Biochemist: The target is a bacterial BrnT family toxin: MYNEHLNGLQFAWDESKECANRLKHGVSFSEAAAAFNDPHARRFFDSYHSEDEDRFILLGMSSRPRLLVVCHCYREEGRIIRIISARKADAEETQAYHLQRHDA

The starting design is an 85-residue minibinder: MKRIIVFAQRTGNEIEVILPVGNGRIAMVTLDAETGEVLEIQASRRRPLSEEEKERVADFARRNFFGLIPKNPPRLRQYVVEEDQ

A model of the two together, with the target as the first chain:
Amino acid sequence: MYNEHLNGLQFAWDESKECANRLKHGVSFSEAAAAFNDPHARRFFDSYHSEDEDRFILLGMSSRPRLLVVCHCYREEGRIIRIISARKADAEETQAYHLQRHDA
Amino acid sequence: MKRIIVFAQRTGNEIEVILPVGNGRIAMVTLDAETGEVLEIQASRRRPLSEEEKERVADFARRNFFGLIPKNPPRLRQYVVEEDQ
Repeated sequence: MYNEHLNGLQFAWDESKECANRLKHGVSFSEAAAAFNDPHARRFFDSYHSEDEDRFILLGMSSRPRLLVVCHCYREEGRIIRIISARKADAEETQAYHLQRHDA
Repeated sequence: MKRIIVFAQRTGNEIEVILPVGNGRIAMVTLDAETGEVLEIQASRRRPLSEEEKERVADFARRNFFGLIPKNPPRLRQYVVEEDQ
């Protein structure tokens, strides 16, 4: 299990899953963690998993930049953000990111 | 006195608060940053929040974060907060 602190947040992930994700999608989990710093990120509850944990989707801009879809959950009573997978957003997801619910 | 760890972010006119609600469940509350109105509560469909739990998380979010989250930098941050009813 790998741990990383970034911008006051604590992230964790399985190293073998991170490696597989990089090979498959070209996205490191360090880049995915950086997307949590996007002030315009969108967050969604992921209700489709059958496991006994709540999972979330972050739709957020990485530091490269590029828009990512990051599947994650919260561990240790919310202390740790566990990254499960990350990939580039598709066209429909990119359109959803640019639709603002509320203006600043 | 019990303390919990909460994530929160202010982006523009929204405040998002992510908090544990018991039995391994996580809720996400979205507030209007100017009025404190609850815009949305997201939680597991498989283990939904009761109406009492929804009210409790809404009150918690307003009480602890409405008017208190700095705008700069507008990023997700972790807070240690006292859990009151």

Where do they meet?

Structural biologist: The binder's strands and loops cover a target surface that includes L9, R43, F45, F56, Y74 and I81, bordered by loops carrying P39 and the acidic run from E51 to D54. Every structure and every shift in binding described here is predicted, not measured. Each step is compared with the parent sequence, the best design so far.

Biochemist: What does L to M at position 76 do?

Structural biologist: It comes out behind in the prediction. This loop leucine rests against target L9 and R43, whereas with methionine the binder cannot be placed reliably, so its new contacts are unknown.

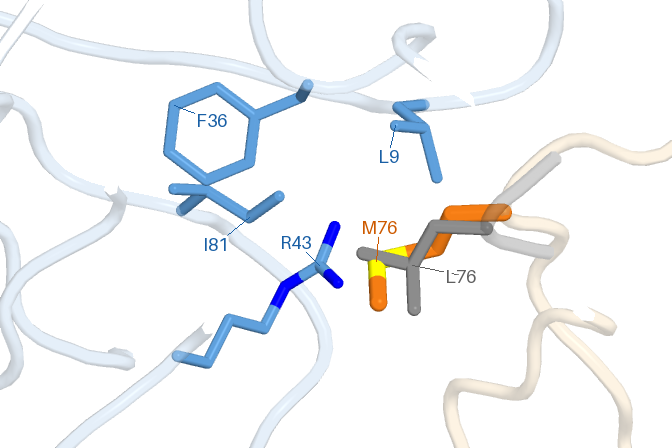
L to M at position 76, with the old side chain gray, the new one orange, and target L9, F36, R43 and I81 blue. Each close-up shows one of several predicted models, with close polar atoms joined by dashes; a bond that most other predictions lack is treated as absent in the text.

Biochemist: And T to V at position 30, in strand 3?

Structural biologist: The two are about level by the score. Neither residue touches the target consistently. Binder M28 loses its packing with target F56, and binder R75 with target N37, at no apparent cost. Threonine stays.

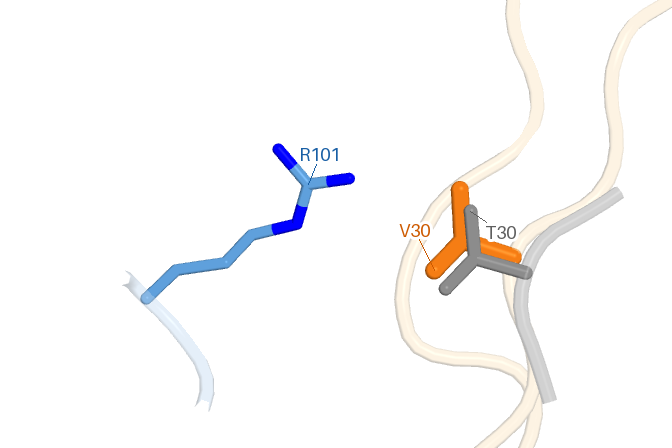
T to V at position 30, with target R101.

Biochemist: What about S to G at position 44?

Structural biologist: The prediction is essentially unchanged, so serine stays. It lies in a loop against target F45, while glycine only grazes F45 and D54. Binder Q42 also loses its hydrogen bond to the target F45 backbone, which suggests that bond is dispensable.

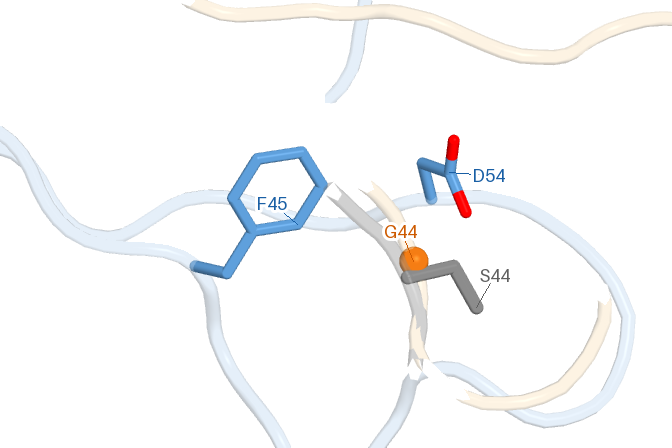
S to G at position 44, with target F45 and D54.

Biochemist: How does I to H at position 26 fare?

Structural biologist: It is superior by the score and enters the parent sequence. Histidine, in strand 3, keeps isoleucine's backbone hydrogen bond to target D54 and its packing against F56, and also reaches F45. Its flat ring may suit these aromatic neighbours. Binder G24 gains a backbone bond with target D54, and binder I5 and M28 pick up target G78 and F45 respectively, although binder I18 and Q42 lose contacts.

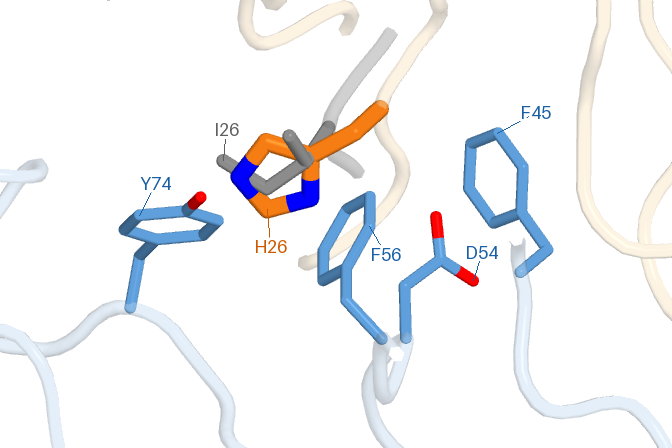
I to H at position 26, with target F45, D54, F56 and Y74.

Biochemist: What follows from I to M at position 5, in strand 1?

Structural biologist: Methionine is inferior by the score. It retains isoleucine's contacts with target G78 and R79 and adds E77, so the contacts do not explain the decline.

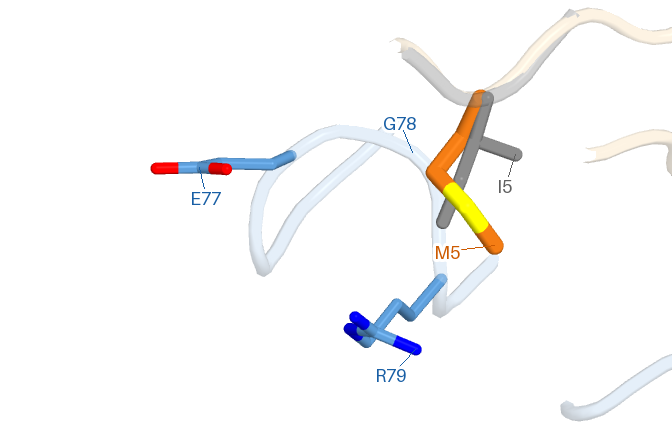
I to M at position 5, with target E77, G78 and R79.

Biochemist: And Q to Y at position 9, on the same strand?

Structural biologist: That step comes out behind in the prediction. Glutamine hydrogen-bonds to target R43 and the P39 backbone, whereas tyrosine merely leans on R43. Binder T11 loses its bond to target P39, and binder E16 and R46 lose salt bridges. The bulky ring probably disrupts a polar network.

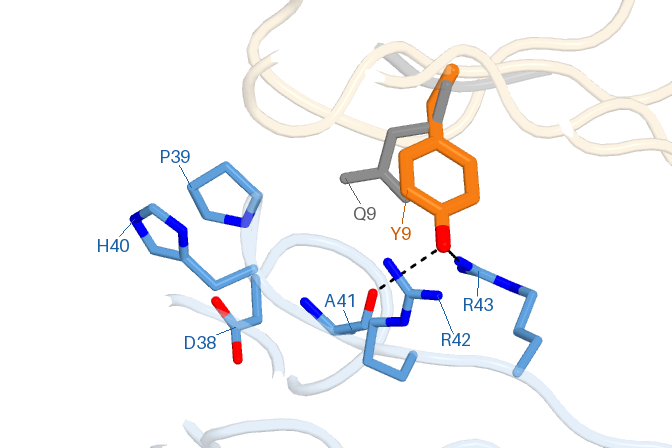
Q to Y at position 9, with target residues D38 through R43.

Biochemist: What happens with R to D at position 25, in strand 3?

Structural biologist: It is far inferior by the score. Arginine only brushes target D54, yet aspartate leaves no dependable model of the complex. Repulsion from the target's acidic loop is a plausible cause.

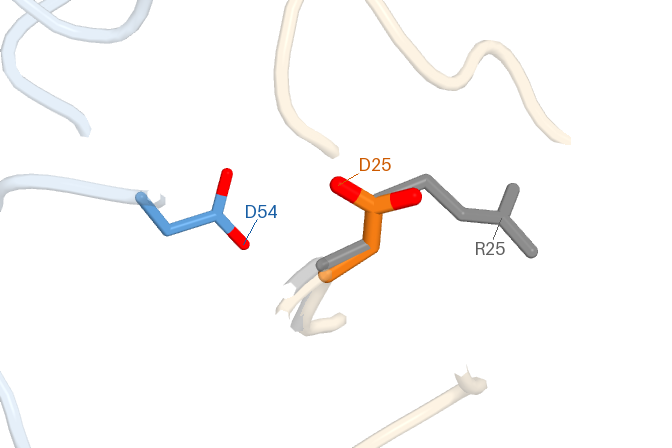
R to D at position 25, with target D54.

Biochemist: And E to R at position 16, in strand 2?

Structural biologist: The prediction puts it behind. Glutamate forms a salt bridge with target R43, while arginine scarcely reaches A41 and presumably sets like charges near each other. Binder R46 also loses its links to target S47 and E51.

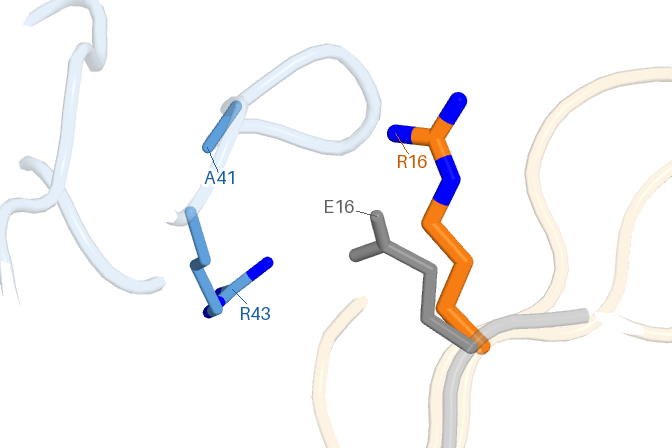
E to R at position 16, with target A41 and R43.

Biochemist: What does A to M at position 27 do?

Structural biologist: It comes out far behind in the prediction. This strand 3 alanine lightly touches target F45, and methionine makes no lasting contact. Despite some gains elsewhere, binder H26 and M28 both leave target F45, and binder G24 loses its backbone bond. The larger side chain may shift the strand.

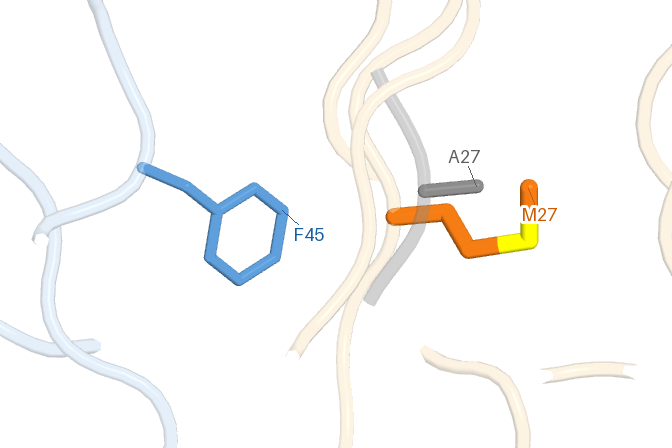
A to M at position 27, with target F45.

Biochemist: How about I to T at position 5 together with L to I at position 76?

Structural biologist: The pair is inferior by the score. Threonine keeps contact with target G78 but gives up R79, while isoleucine meets target R43 as leucine does. Binder R46 loses its bond to the target S47 backbone. Neither change can be blamed separately.

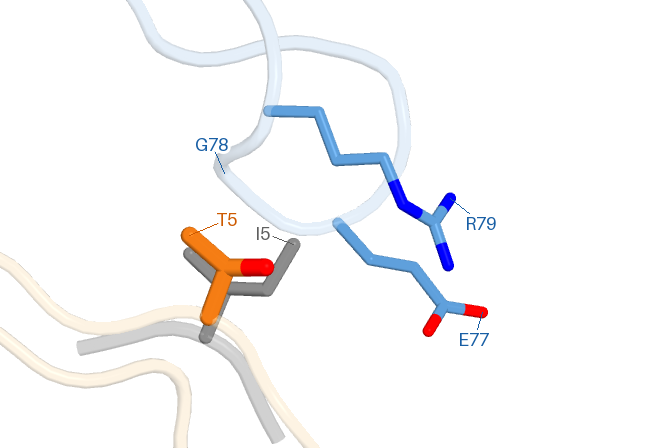
I to T at position 5, with target E77, G78 and R79.

Biochemist: And P to D at position 74, in a loop?

Structural biologist: Aspartate comes out ahead in the prediction and joins H26 in the parent sequence. Proline sits against target P39, which aspartate hardly touches. Elsewhere, binder E16 gains a salt bridge with target R101, and binder L39 meets target H102. Those may contribute, but the local contacts do not explain the gain.

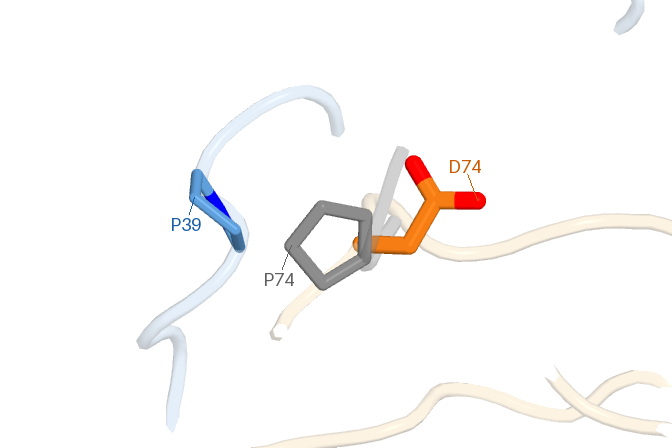
P to D at position 74, with target P39.

Biochemist: What of L to Y at position 39 with S to R at position 44?

Structural biologist: Together they are far inferior by the score. Beforehand, the strand 4 leucine contacts target H102, and the serine skims target F45, S47, S50 and D54. Afterwards, the binder's placement is uncertain. Both replacements are larger, so crowding is possible at either position.

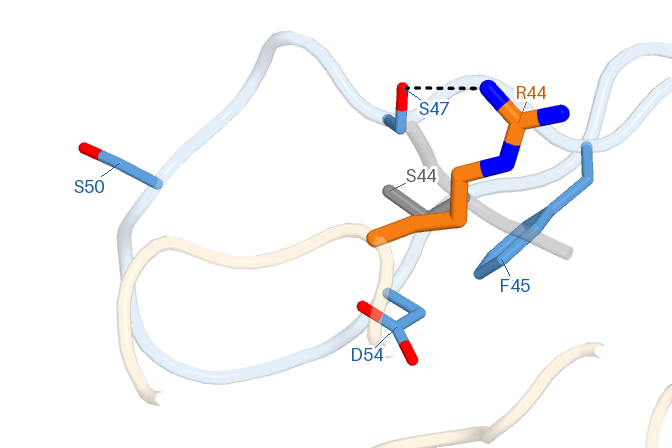
S to R at position 44, with target F45, S47, S50 and D54.

Biochemist: How does R to H at position 75 compare?

Structural biologist: It roughly ties in the prediction, and arginine stays. Histidine preserves this loop's packing against target N37 but loses the contact and backbone bond with target N7, which therefore seem inessential.

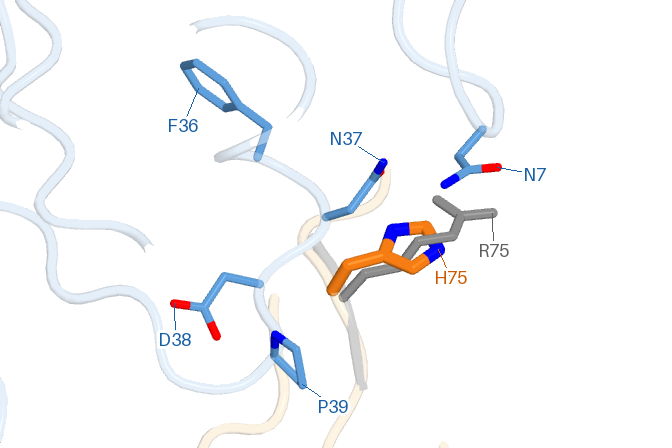
R to H at position 75, with target N7 and F36 through P39.

Biochemist: And M to A at position 28, in strand 3?

Structural biologist: By the score, alanine is far inferior. Methionine lies across target R43 and F45, while alanine only just reaches F45, probably leaving a gap in the interface. Binder E16 also loses its bridge to target R101.

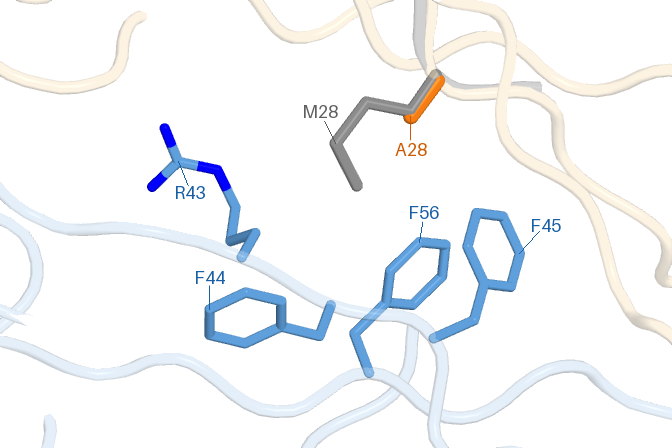
M to A at position 28, with target R43, F44, F45 and F56.

Biochemist: What about R to N at position 25?

Structural biologist: It comes out behind in the prediction. Both residues make only glancing contact with target D54, but binder R47 lets go of target E53 and D54, and binder R46 takes over the D54 bridge. Since neutral asparagine costs less than aspartate does, positive charge here probably complements the acidic loop.

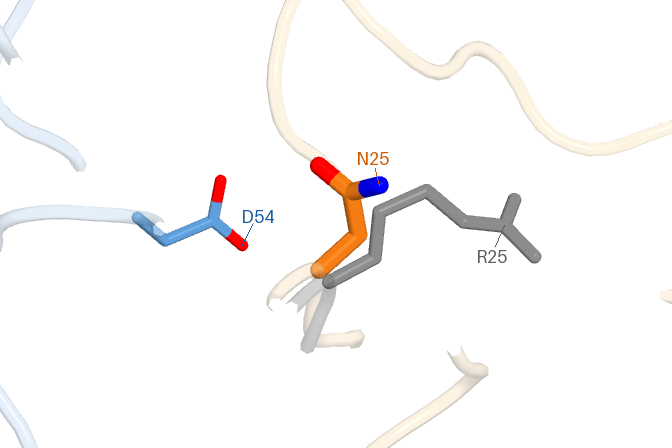
R to N at position 25, with target D54.

Biochemist: How do F to Y at position 7 and I to L at position 18 fare together?

Structural biologist: They come out ahead in the prediction, and both enter the parent sequence. In strand 1, tyrosine keeps phenylalanine's packing against target L9, Y74, G78 and I81, and adds hydrogen bonds to the G78 and R79 backbone, as its hydroxyl allows. In strand 2, leucine retains target F56 and adds Y74. Binder Q78 also bonds to the target R79 backbone. Either change, or both, could account for the gain.

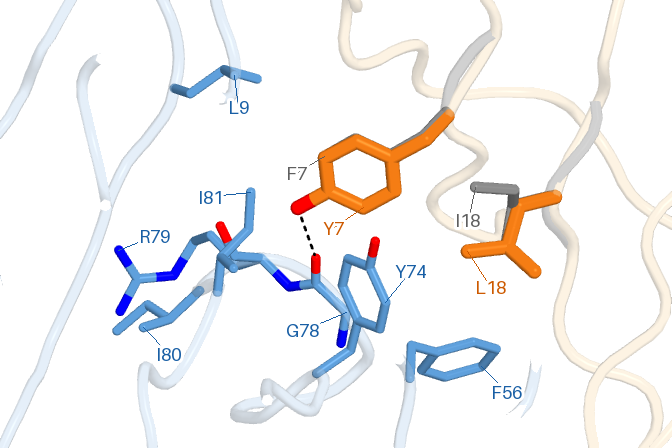
F to Y at position 7 and I to L at position 18, with target L9, F56, Y74 and G78 through I81.

Biochemist: And Y to L at position 7 with E to Y at position 14?

Structural biologist: That combination is inferior by the score. Leucine loses tyrosine's hydrogen bonds and touches only target Y74. In strand 2, the new tyrosine lies against target R101 and H102 but lacks glutamate's salt bridge to R101. Either loss could matter.

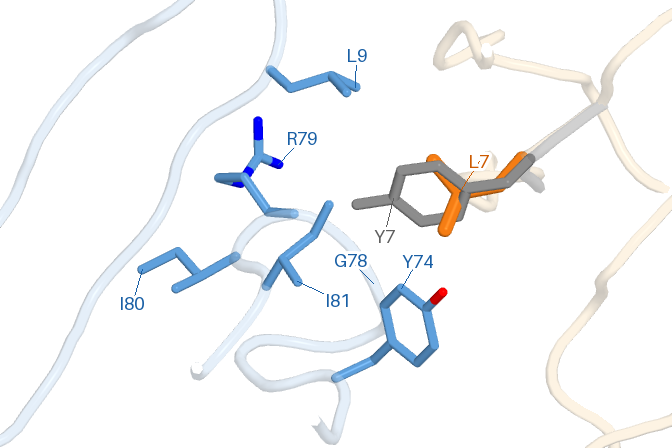
Y to L at position 7, with target L9, Y74 and G78 through I81.

Biochemist: Which design is best overall?

Structural biologist: The one combining F to Y at position 7, I to L at position 18, I to H at position 26 and P to D at position 74. It comes out far ahead of the start in the prediction, with a confidently modelled interface: MKRIIVYAQRTGNEIEVLLPVGNGRHAMVTLDAETGEVLEIQASRRRPLSEEEKERVADFARRNFFGLIPKNPDRLRQYVVEEDQ

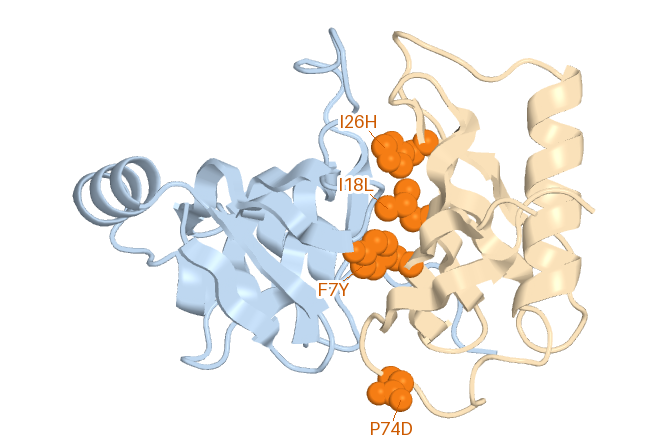
The final complex, with the target pale blue, the binder pale orange and the side chains that differ from the start as orange spheres.

Biochemist: So what does this target want from a binder?

Structural biologist: The predictions favor close packing from strand 3, with histidine at position 26 against target F45 and F56, a long hydrophobic side chain at 28 across target R43 and F45, and a small residue at 27. They favor tyrosine at 7 paired with leucine at 18, covering the surface around target Y74 and bonding to the nearby backbone. Target R43 is best served by polar partners, glutamine at 9 and glutamate at 16, and the acidic loop by arginine at 25. Aspartate is preferred to proline at 74, for unclear reasons.

The changes at binder positions 30 and 75, and glycine at 44, make little predicted difference. The predictions argue against bulk at 9 or 27, reversed charges at 16 or 25, shortening 28, methionine at 5 or 76, and enlarging 39 and 44 together.